# Reading a nanobody interface on a Fibrisoma DUF306 protein

The target was a DUF306 domain-containing protein from Fibrisoma, possibly a single domain of it, and the starting design was a 115-residue nanobody (VHH).

Target sequence: MFALMSFTGCDREELLNPTNPTQLTGTWRLIAPTSPYAITLQLAVNVSASTIPGVMPFDVTGQSAVNNYFALLTTSANGDVSIGGIGATKKAGPAEAMQFEQTYFSNLSAITRYELTNQNRLRLYYGENGTKVLIYERDK

Starting design: QVQLVESGGGLVQAGGSLRLSCAASGFTSEILIMAWYRQAPGKEREWVAAIIPALNDTKYADSVKGRFTISRDNAKNTVYLQMNSLKPEDTAVYYCYVFAVENYWGQGTQVTVSA

Structure prediction before any mutation:
């Protein structure tokens, strides 16, 4: 099937093979869903993990609505992604911020695929059939 | 304490089969990668197969694809390597590898394939 796909206007974006996973390295700012909070995702290649072709683990750190958070994230060359359990600091905040944060962590923990376009836009897909997305822009 | 306990190695004739097991216990963090590596005498350790449990994704080195199958017990953190159509060049010490926050290695189990 892959060799038989026709080239249409949409095919160019699919054929932008999404990823050298090392290009995920850096700090990303959440832009969708819209957030009243400055939410960040920082990815650094985990250099202590043993090398497996087509697999790249990352250390995750970031700021959510109230708390700093950390996790481990594993990518596969085919665009698959998995994130391990998210740890966070235990700061208390306004109820609305805490609820937004819990929803963010829930959505982030459920990601299954990623896409990087133009090196500056990261999409992490979640939800049933991968229909929901967290969208980040590279922070400068 | 984290423990990786390997079993199933041994001596087998070319064309034969072996099944390696690695029981992983004592982990308090999520296991992100389980894999098998091997090291033949005088050579660097090389990757053989991996499974990414959360994705149920398996990967194989070209030299073993179609002959070896990595799998895991759904209920436990035990990973298996079914090795079929074994060749003398598969002779090596096979190591279980787990990535979960840190790297963890088993002690190795010897596989010897005689002509």
């Amino acid at each position: 099937m892959f060799a038989l796909m026709s080239f249409t206007g949409c095919d160019r974006e699919e054929l932008l093979n999404p990823t050298n996973p090392t290009q995920l390295t850096g700090t990303w700012r959440l832009i969708a869903p819209t957030s009243p909070y400055a939410i960040t995702l920082q990815l650094a290649v985990n250099v202590s993990a043993s090398t497996i072709p087509g697999v790249m683990p990352f250390d995750v750190t970031g700021q959510s609505a109230v708390n700093n958070y950390f996790a481990l994230l594993t990518t596969s060359a085919n665009g698959d992604v998995s994130i391990g359990g998210i740890g966070a600091t235990k700061k208390a905040g306004p109820a609305e911020a805490m609820q937004f944060e819990q929803t963010y962590f829930s959505n982030l923990s459920a990601i299954t695929r990623y896409e990087l376009t133009n090196q500056n836009r990261l999409r992490l897909y979640y939800g049933e059939n991968g229909t929901k997305v967290l969208i980040y822009e590279r922070d400068k | 304490q984290v423990q990786l306990v390997e079993s199933g190695g041994g001596l087998v004739q070319a064309g034969g089969s072996l099944r390696l097991s690695c029981a992983a216990s004592g982990f308090t963090s999520e296991i992100l990668i389980m894999a098998w590596y091997r090291q033949a005498p005088g050579k660097e350790r090389e990757w053989v197969a991996a499974i990414i449990p959360a994705l149920n994704d398996t990967k194989y080195a070209d030299s073993v694809k179609g002959r070896f199958t990595i799998s895991r017990d759904n209920a436990k953190n035990t990973v298996y390597l079914q090795m079929n159509s074994l060749k003398p060049e598969d002779t090596a010490v096979y190591y279980c590898y787990v990535f979960a926050v840190e790297n963890y290695w088993g002690q190795g189990t010897q596989v010897t394939v005689s002509a």

Every structure and every effect on binding described here came from computation, not experiment. Numbering runs sequentially along each chain, without an antibody numbering scheme. Residues belong to the nanobody unless labelled as the target's.

The starting design sat across a target loop running from S48 to V55 and the neighbouring strands. Framework Y37 and CDR3 residues Y97 and N103 hydrogen-bonded to that loop, while W47 and A50 rested against target I52. CDR2 lay along the strands, with L55 on target D80, V81 and S82, and both D57 and K59 bonded to target S76. In CDR1, E30 reached the backbone of target G85 and L32 touched target L72.

Each mutant was built from, and compared with, the best design so far, called the parent sequence.

## 1. L55F + N103Y

L55F + N103Y probably made no difference to predicted binding. In CDR2, the larger F55 kept target D80 and V81, gave up target S82 and spread onto target T74, T75 and S76. In CDR3, Y103 merely leaned on target S48, where asparagine had bonded to the backbone of target S48 and S50. The pose shifted, exchanging other contacts too, so gains and losses may have cancelled. The parent sequence stayed.

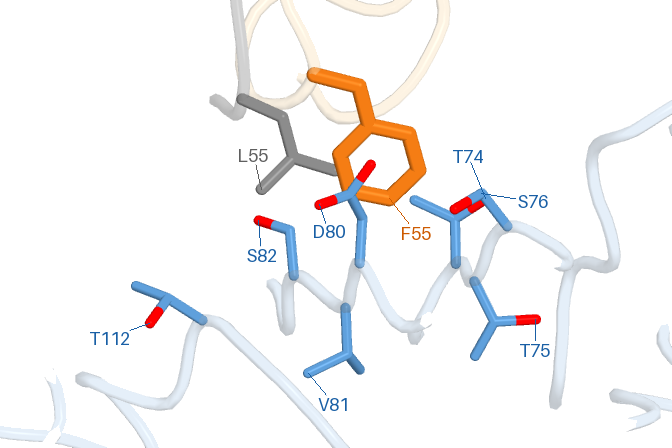
L55F beside target T74 to S76 and D80 to S82; in all close-ups the old side chain is gray, the new one orange and the target's residues blue. Each close-up shows one of several predicted models, with close polar atoms joined by dashes; some don't hold up in repeat predictions, and the text doesn't count them.

## 2. F99V

The F99V mutant was predicted to bind far more weakly than the parent sequence and was dropped. F99, in CDR3, had lain against target N46, A49 and P57. The mutant could not be placed reliably on the target, but a plausible inference is that valine, short and branched near the backbone, could not reach this largely nonpolar patch.

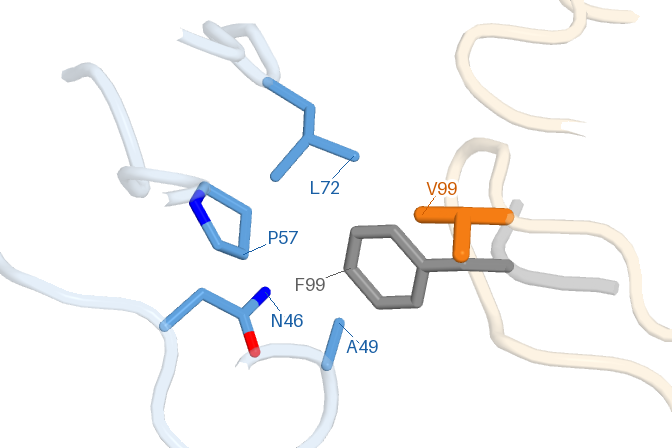
F99V with target N46, A49, P57 and L72.

## 3. F99Y

F99Y was likely detrimental to modelled binding and was not kept. Tyrosine preserves the ring that had touched target N46, A49 and P57, but adds a hydroxyl that needs water or a hydrogen-bond partner. That group may have been awkward in this particular parent, although no trustworthy pose emerged to test the idea.

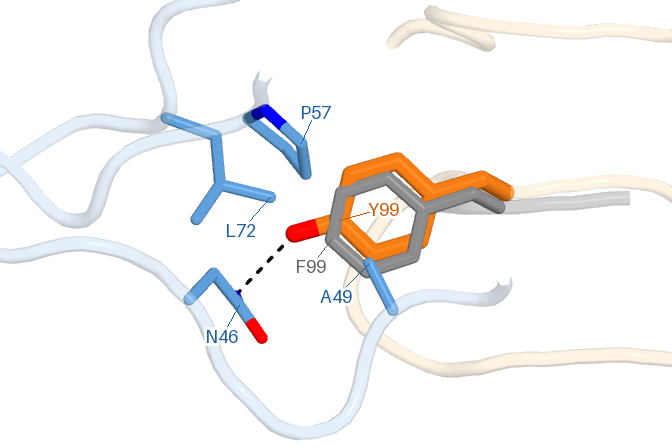
F99Y with target N46, A49, P57 and L72.

## 4. L32S + A35Y

L32S + A35Y was predicted to destabilize the complex and was discarded. In CDR1, L32 had rested on target L72, while A35 only grazed target I52. One substitution removed nonpolar bulk and the other put a large ring where a methyl group had been. With no dependable pose, the loss could not be assigned to either.

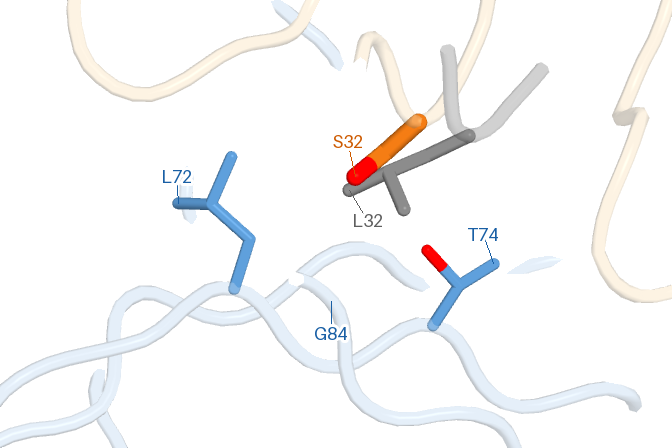
L32S near target L72, T74 and G84.

## 5. E30R + L32N

E30R + L32N probably improved predicted binding, and this mutant became the parent sequence. E30 had bonded to the backbone of target G85, whereas R30 bonded to the backbone of target I83 and lay against target G84. Arginine's long, hydrogen-donating side chain is well suited to exposed backbone carbonyls. N32 kept leucine's contact with target L72 while making the position polar. Because the two changed together, this mutant alone could not divide the credit.

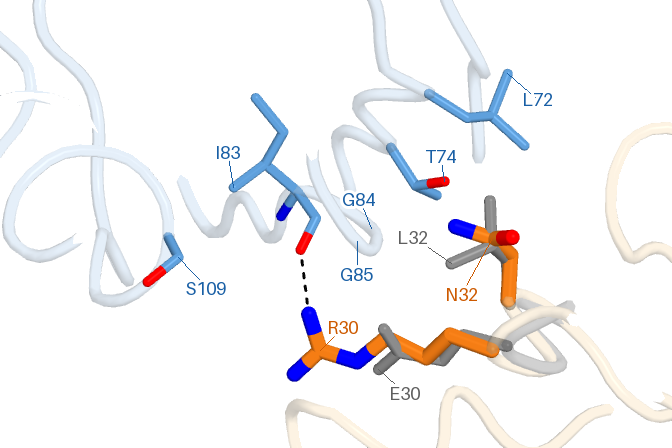
E30R + L32N with target L72, T74, I83, G84, G85 and S109.

## 6. S29F

The S29F mutant was expected to bind far more weakly than the parent sequence and was set aside. S29, in CDR1, had no persistent contact with the target, and the mutant yielded no reliable pose, so contacts did not explain the result. A bulky ring might have disturbed the loop that presented R30 and N32.

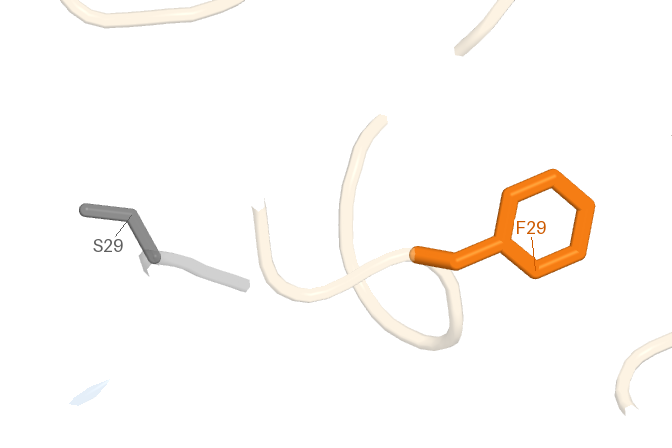
S29F laid onto the earlier design's pose, with no target residue close enough to be drawn.

## 7. R30D + F99Y

R30D + F99Y was likely neutral for computed binding, so the parent sequence stood. D30 bonded to the backbone of target G85, replacing arginine's contacts with target I83 and G84. F99 had by now been resting on target A49, P57 and L72. Y99 lost the proline contact but hydrogen-bonded to target N46 and S48, and I33 left target V55.

Here the tyrosine hydroxyl found partners. The contrast with mutant 3 suggested that its effect depended on the surrounding sequence, though R30D might also have masked a cost.

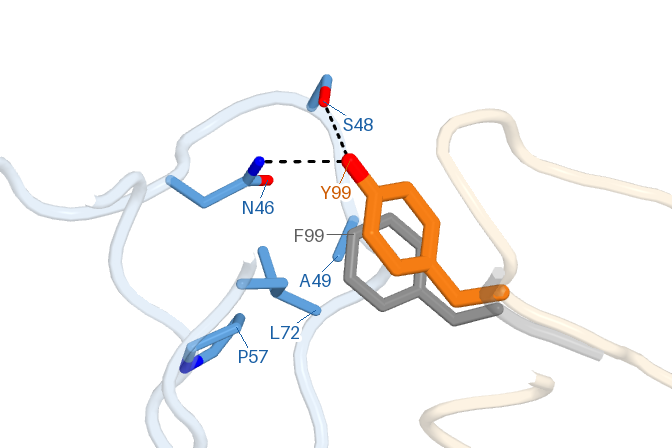
F99Y with target N46, S48, A49, P57 and L72.

## 8. F99L + A100S

F99L + A100S was predicted to stabilize the complex, and both CDR3 substitutions were carried forward. L99 touched the same target residues as phenylalanine had, A49, P57 and L72, so the patch did not require an aromatic ring. Leucine reaches farther than valine and may have fitted more comfortably than a rigid ring. Neither alanine nor serine at position 100 held a lasting target contact, but an effect on loop shape could not be excluded. Elsewhere, L55 gained target T112.

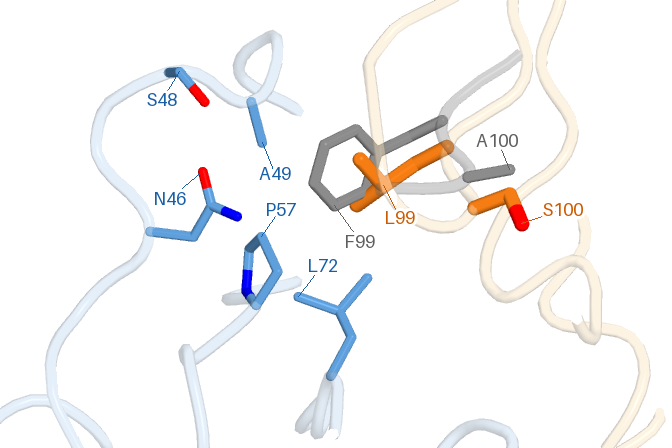
F99L + A100S with target N46, S48, A49, P57 and L72.

## 9. D57E

D57E probably strengthened predicted binding and entered the parent sequence. In CDR2, D57 had bonded to target S76 while sitting close to the like charge of target D80. Glutamate kept both features and also packed against target D80. Since the charge was unchanged, the extra methylene presumably helped through reach and fit. N103 also gained a hydrogen bond to target S48, while L55 lost target T112.

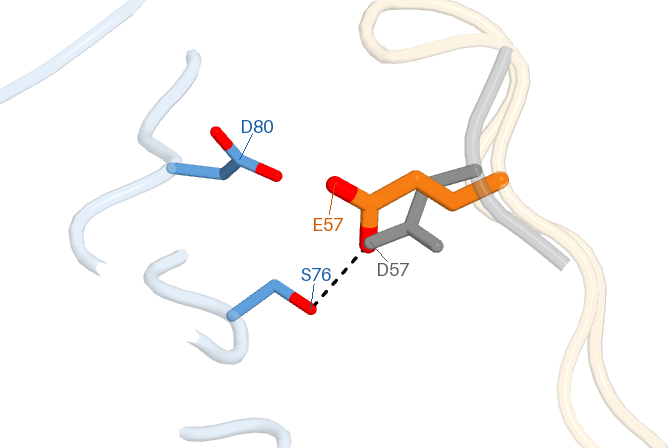
D57E with target S76 and D80.

## 10. N103S

The N103S mutant and the parent sequence were predicted to bind about equally, and asparagine was retained. N103 had bonded to both the backbone and the side chain of target S48. The shorter serine kept only the backbone bond, suggesting that the second bond added little at this polar site.

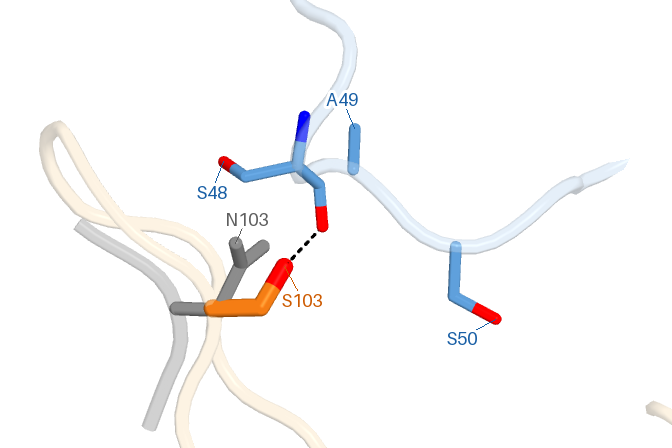
N103S with target S48, A49 and S50.

## 11. N32L

N32L was likely very detrimental to modelled binding and was rejected. Asparagine had touched only target L72, whereas leucine also reached target L73, T74, S82, I83 and G84. Meanwhile Y37 lost its bond to the backbone of target T51, and L55 left target V81 and S82, although K59 gained target P53.

Leucine may have won its local contacts at the expense of the wider fit. This single reversal showed that asparagine mattered in this parent, and that touching more residues need not improve a design.

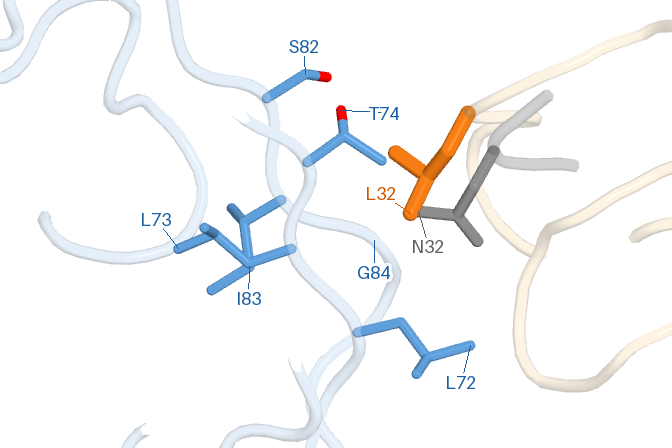
N32L with target L72 to T74 and S82 to G84.

## 12. A35Y

A35Y was predicted to destabilize the complex severely and was not adopted. Where alanine had scarcely met target I52, tyrosine pressed against target A49 and I52, and the pose shifted. Y37 exchanged its backbone bond to target T51 for one to target S50, A50 lost target I52, and E57 no longer packed on target D80. The ring apparently wedged into space the target loop needed, which may also have contributed to the loss in mutant 4.

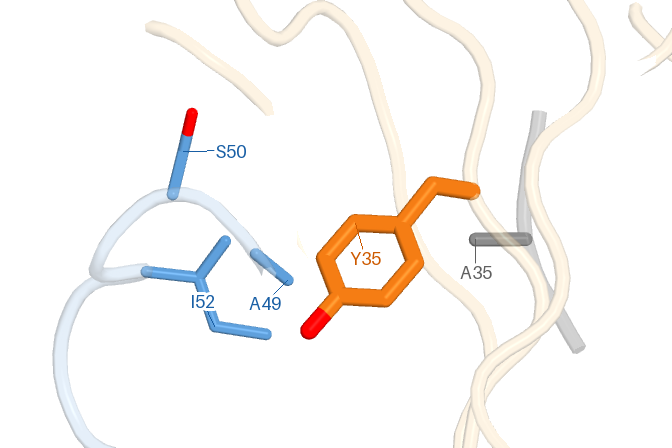
A35Y with target A49, S50 and I52.

## 13. I33V + L55F

I33V + L55F probably impaired predicted binding, leaving the parent sequence in place. In CDR1, the shorter V33 kept target I52 but lost target T74. F55 added target T74, T75 and S76 to leucine's contacts. R30 and N32 gained hydrogen bonds, but E57 lost target S76 and D80, and Y37 lost its bond to target S50. The ring may have crowded E57, or valine may have left a gap; the pair did not distinguish these explanations.

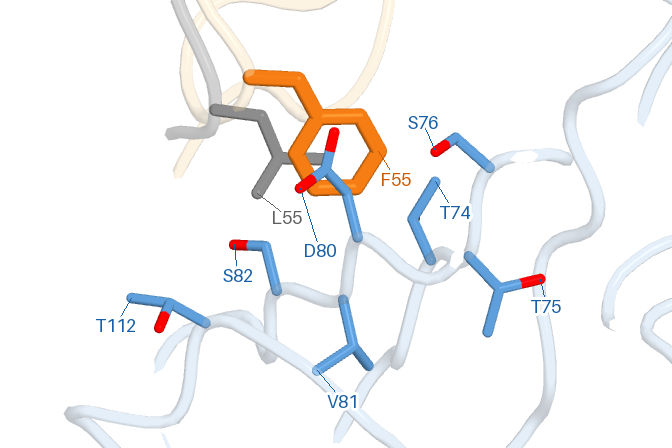
L55F with target T74 to S76, D80 to S82 and T112.

## 14. E57Q

The E57Q mutant was expected to bind about as well as the parent sequence, so glutamate stayed. Glutamine kept the bond to target S76 and replaced the like-charge approach to target D80 with a hydrogen bond. That looked favourable but brought no clear gain. Together with D57E, it suggested that length and hydrogen bonding mattered more here than charge.

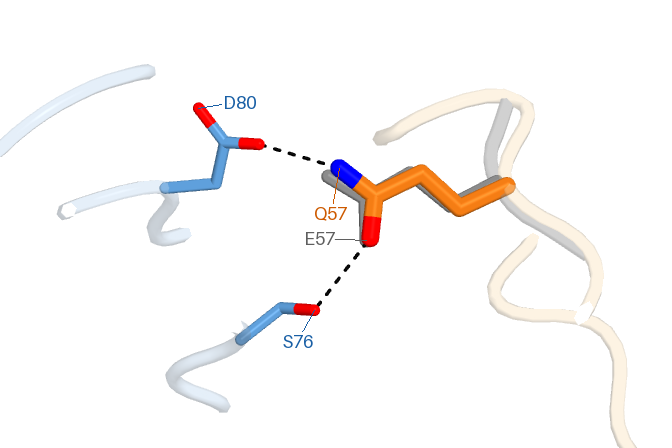
E57Q with target S76 and D80.

## 15. E57H + N103L

E57H + N103L was likely highly detrimental to computed binding and was dropped. H57 bonded to and packed against target D80 but lost target S76. L103, whose side chain cannot hydrogen-bond, only brushed target S48. K59 also lost its bond to target S76, Y37 lost its bond to target S50, and I33 left target I52. Weakening two polar sites at once plausibly explained the decline, though neither substitution was tested alone.

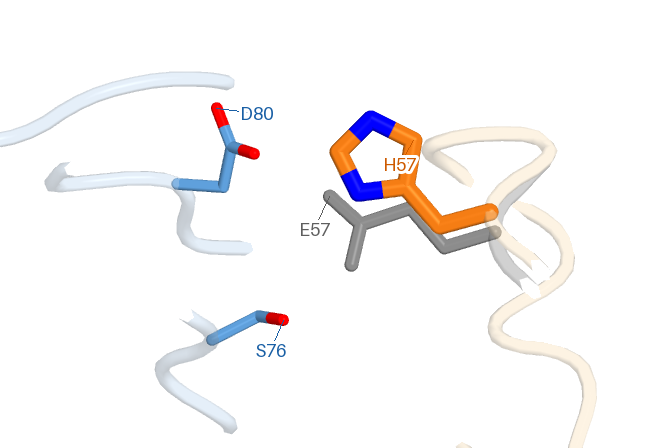
E57H with target S76 and D80.

## 16. N32Y + V101L

N32Y + V101L was predicted to destabilize the complex greatly and was discarded. Y32 kept target L72 and added packing and a backbone hydrogen bond at target G84. In CDR3, V101 had made marginal contact with target L72, and L101 held no steady contact at all. R30 lost its bond to target I83, I33 lost target T74, and K59 lost target S76. Tyrosine may have competed with R30 for the same stretch of backbone, but V101L could have shared the blame.

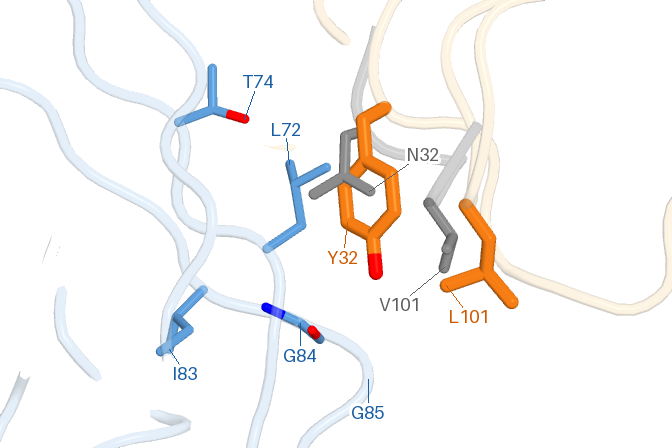
N32Y + V101L with target L72, T74, I83, G84 and G85.

## 17. N32Y + K59T

N32Y + K59T probably weakened predicted binding and was not kept. Y32 again added target G84 to the contact with target L72. In CDR2, K59 had lain along target V55 and bonded to target S76, while the shorter threonine only skimmed target I52, P53 and V55. I33 changed partners, and L99 lost target L72. Either extra bulk at position 32 or lost reach at position 59 could have been responsible.

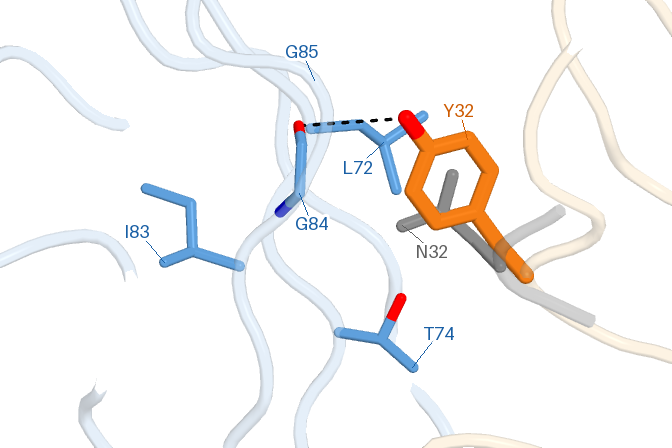
N32Y with target L72, T74, I83, G84 and G85.

## 18. R30E + N32L

The R30E + N32L mutant was predicted to bind far more weakly than the parent sequence, which was retained. The pair restored the starting CDR1 residues. E30 hardly touched target I83, G84 and G85, losing arginine's backbone bond, while L32 still rested on target L72. K59 lost its bond to target S76, and L99 left target A49. Because N32L alone had already caused a large decline, the cost of R30E remained uncertain.

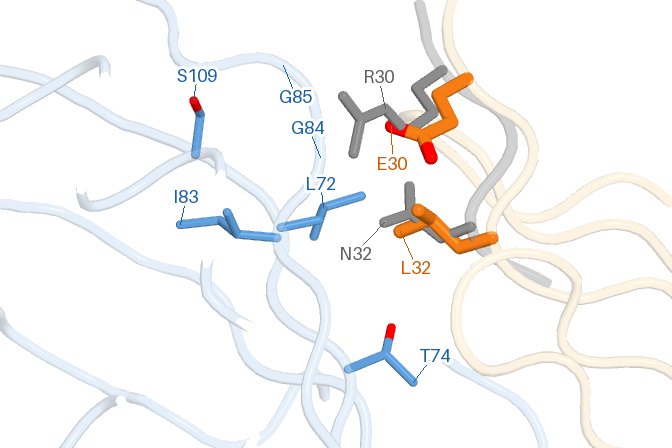
R30E + N32L with target L72, T74, I83, G84, G85 and S109.

## The final design and what the target wants

The best design was mutant 9, carrying E30R + L32N + D57E + F99L + A100S. It was predicted to bind far better than the start, although its modelled interface was only moderately confident.

Final design: QVQLVESGGGLVQAGGSLRLSCAASGFTSRINIMAWYRQAPGKEREWVAAIIPALNETKYADSVKGRFTISRDNAKNTVYLQMNSLKPEDTAVYYCYVLSVENYWGQGTQVTVSA

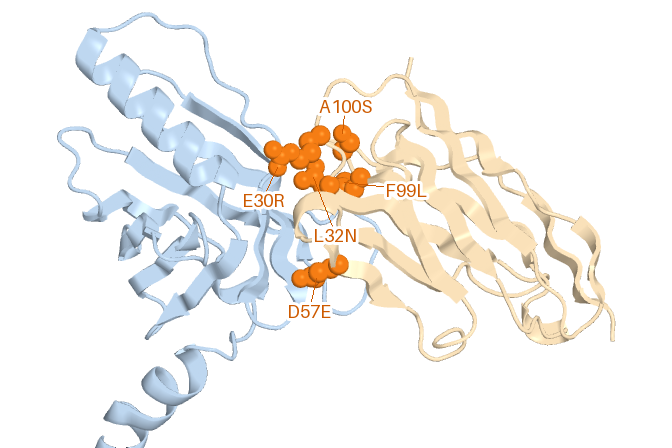
The whole final complex, with the target pale blue, the binder pale orange and the side chains that differ from the start as orange spheres.

The predictions favored a close fit around the target loop from S48 to V55. Y37, Y97 and N103 supplied hydrogen bonds, W105 rested on target S50, and I33, W47 and A50 enclosed target I52. Serine also served at position 103. Of these positions only 33 and 103 were varied, so the importance of the others was inferred from contacts.

On the strands, the predictions favored a long polar side chain, glutamate or glutamine, at position 57 to span target S76 and D80, flanked by L55 and K59. Leucine at position 99, introduced with S100, suited the nonpolar patch of target A49, P57 and L72. In CDR1, asparagine was clearly preferred to leucine at position 32. R30 reached the backbone of target I83, though its own contribution was never isolated.

The substitutions to avoid, on these predictions, were large rings at positions 29 and 35, valine at 99 and leucine at 32. Tyrosine at 32 also fared poorly in both pairings. Added bulk repeatedly won local contacts while established ones disappeared elsewhere, so the predictions favored side chains that fitted their own site while leaving the bonds to the target loop and target S76 intact.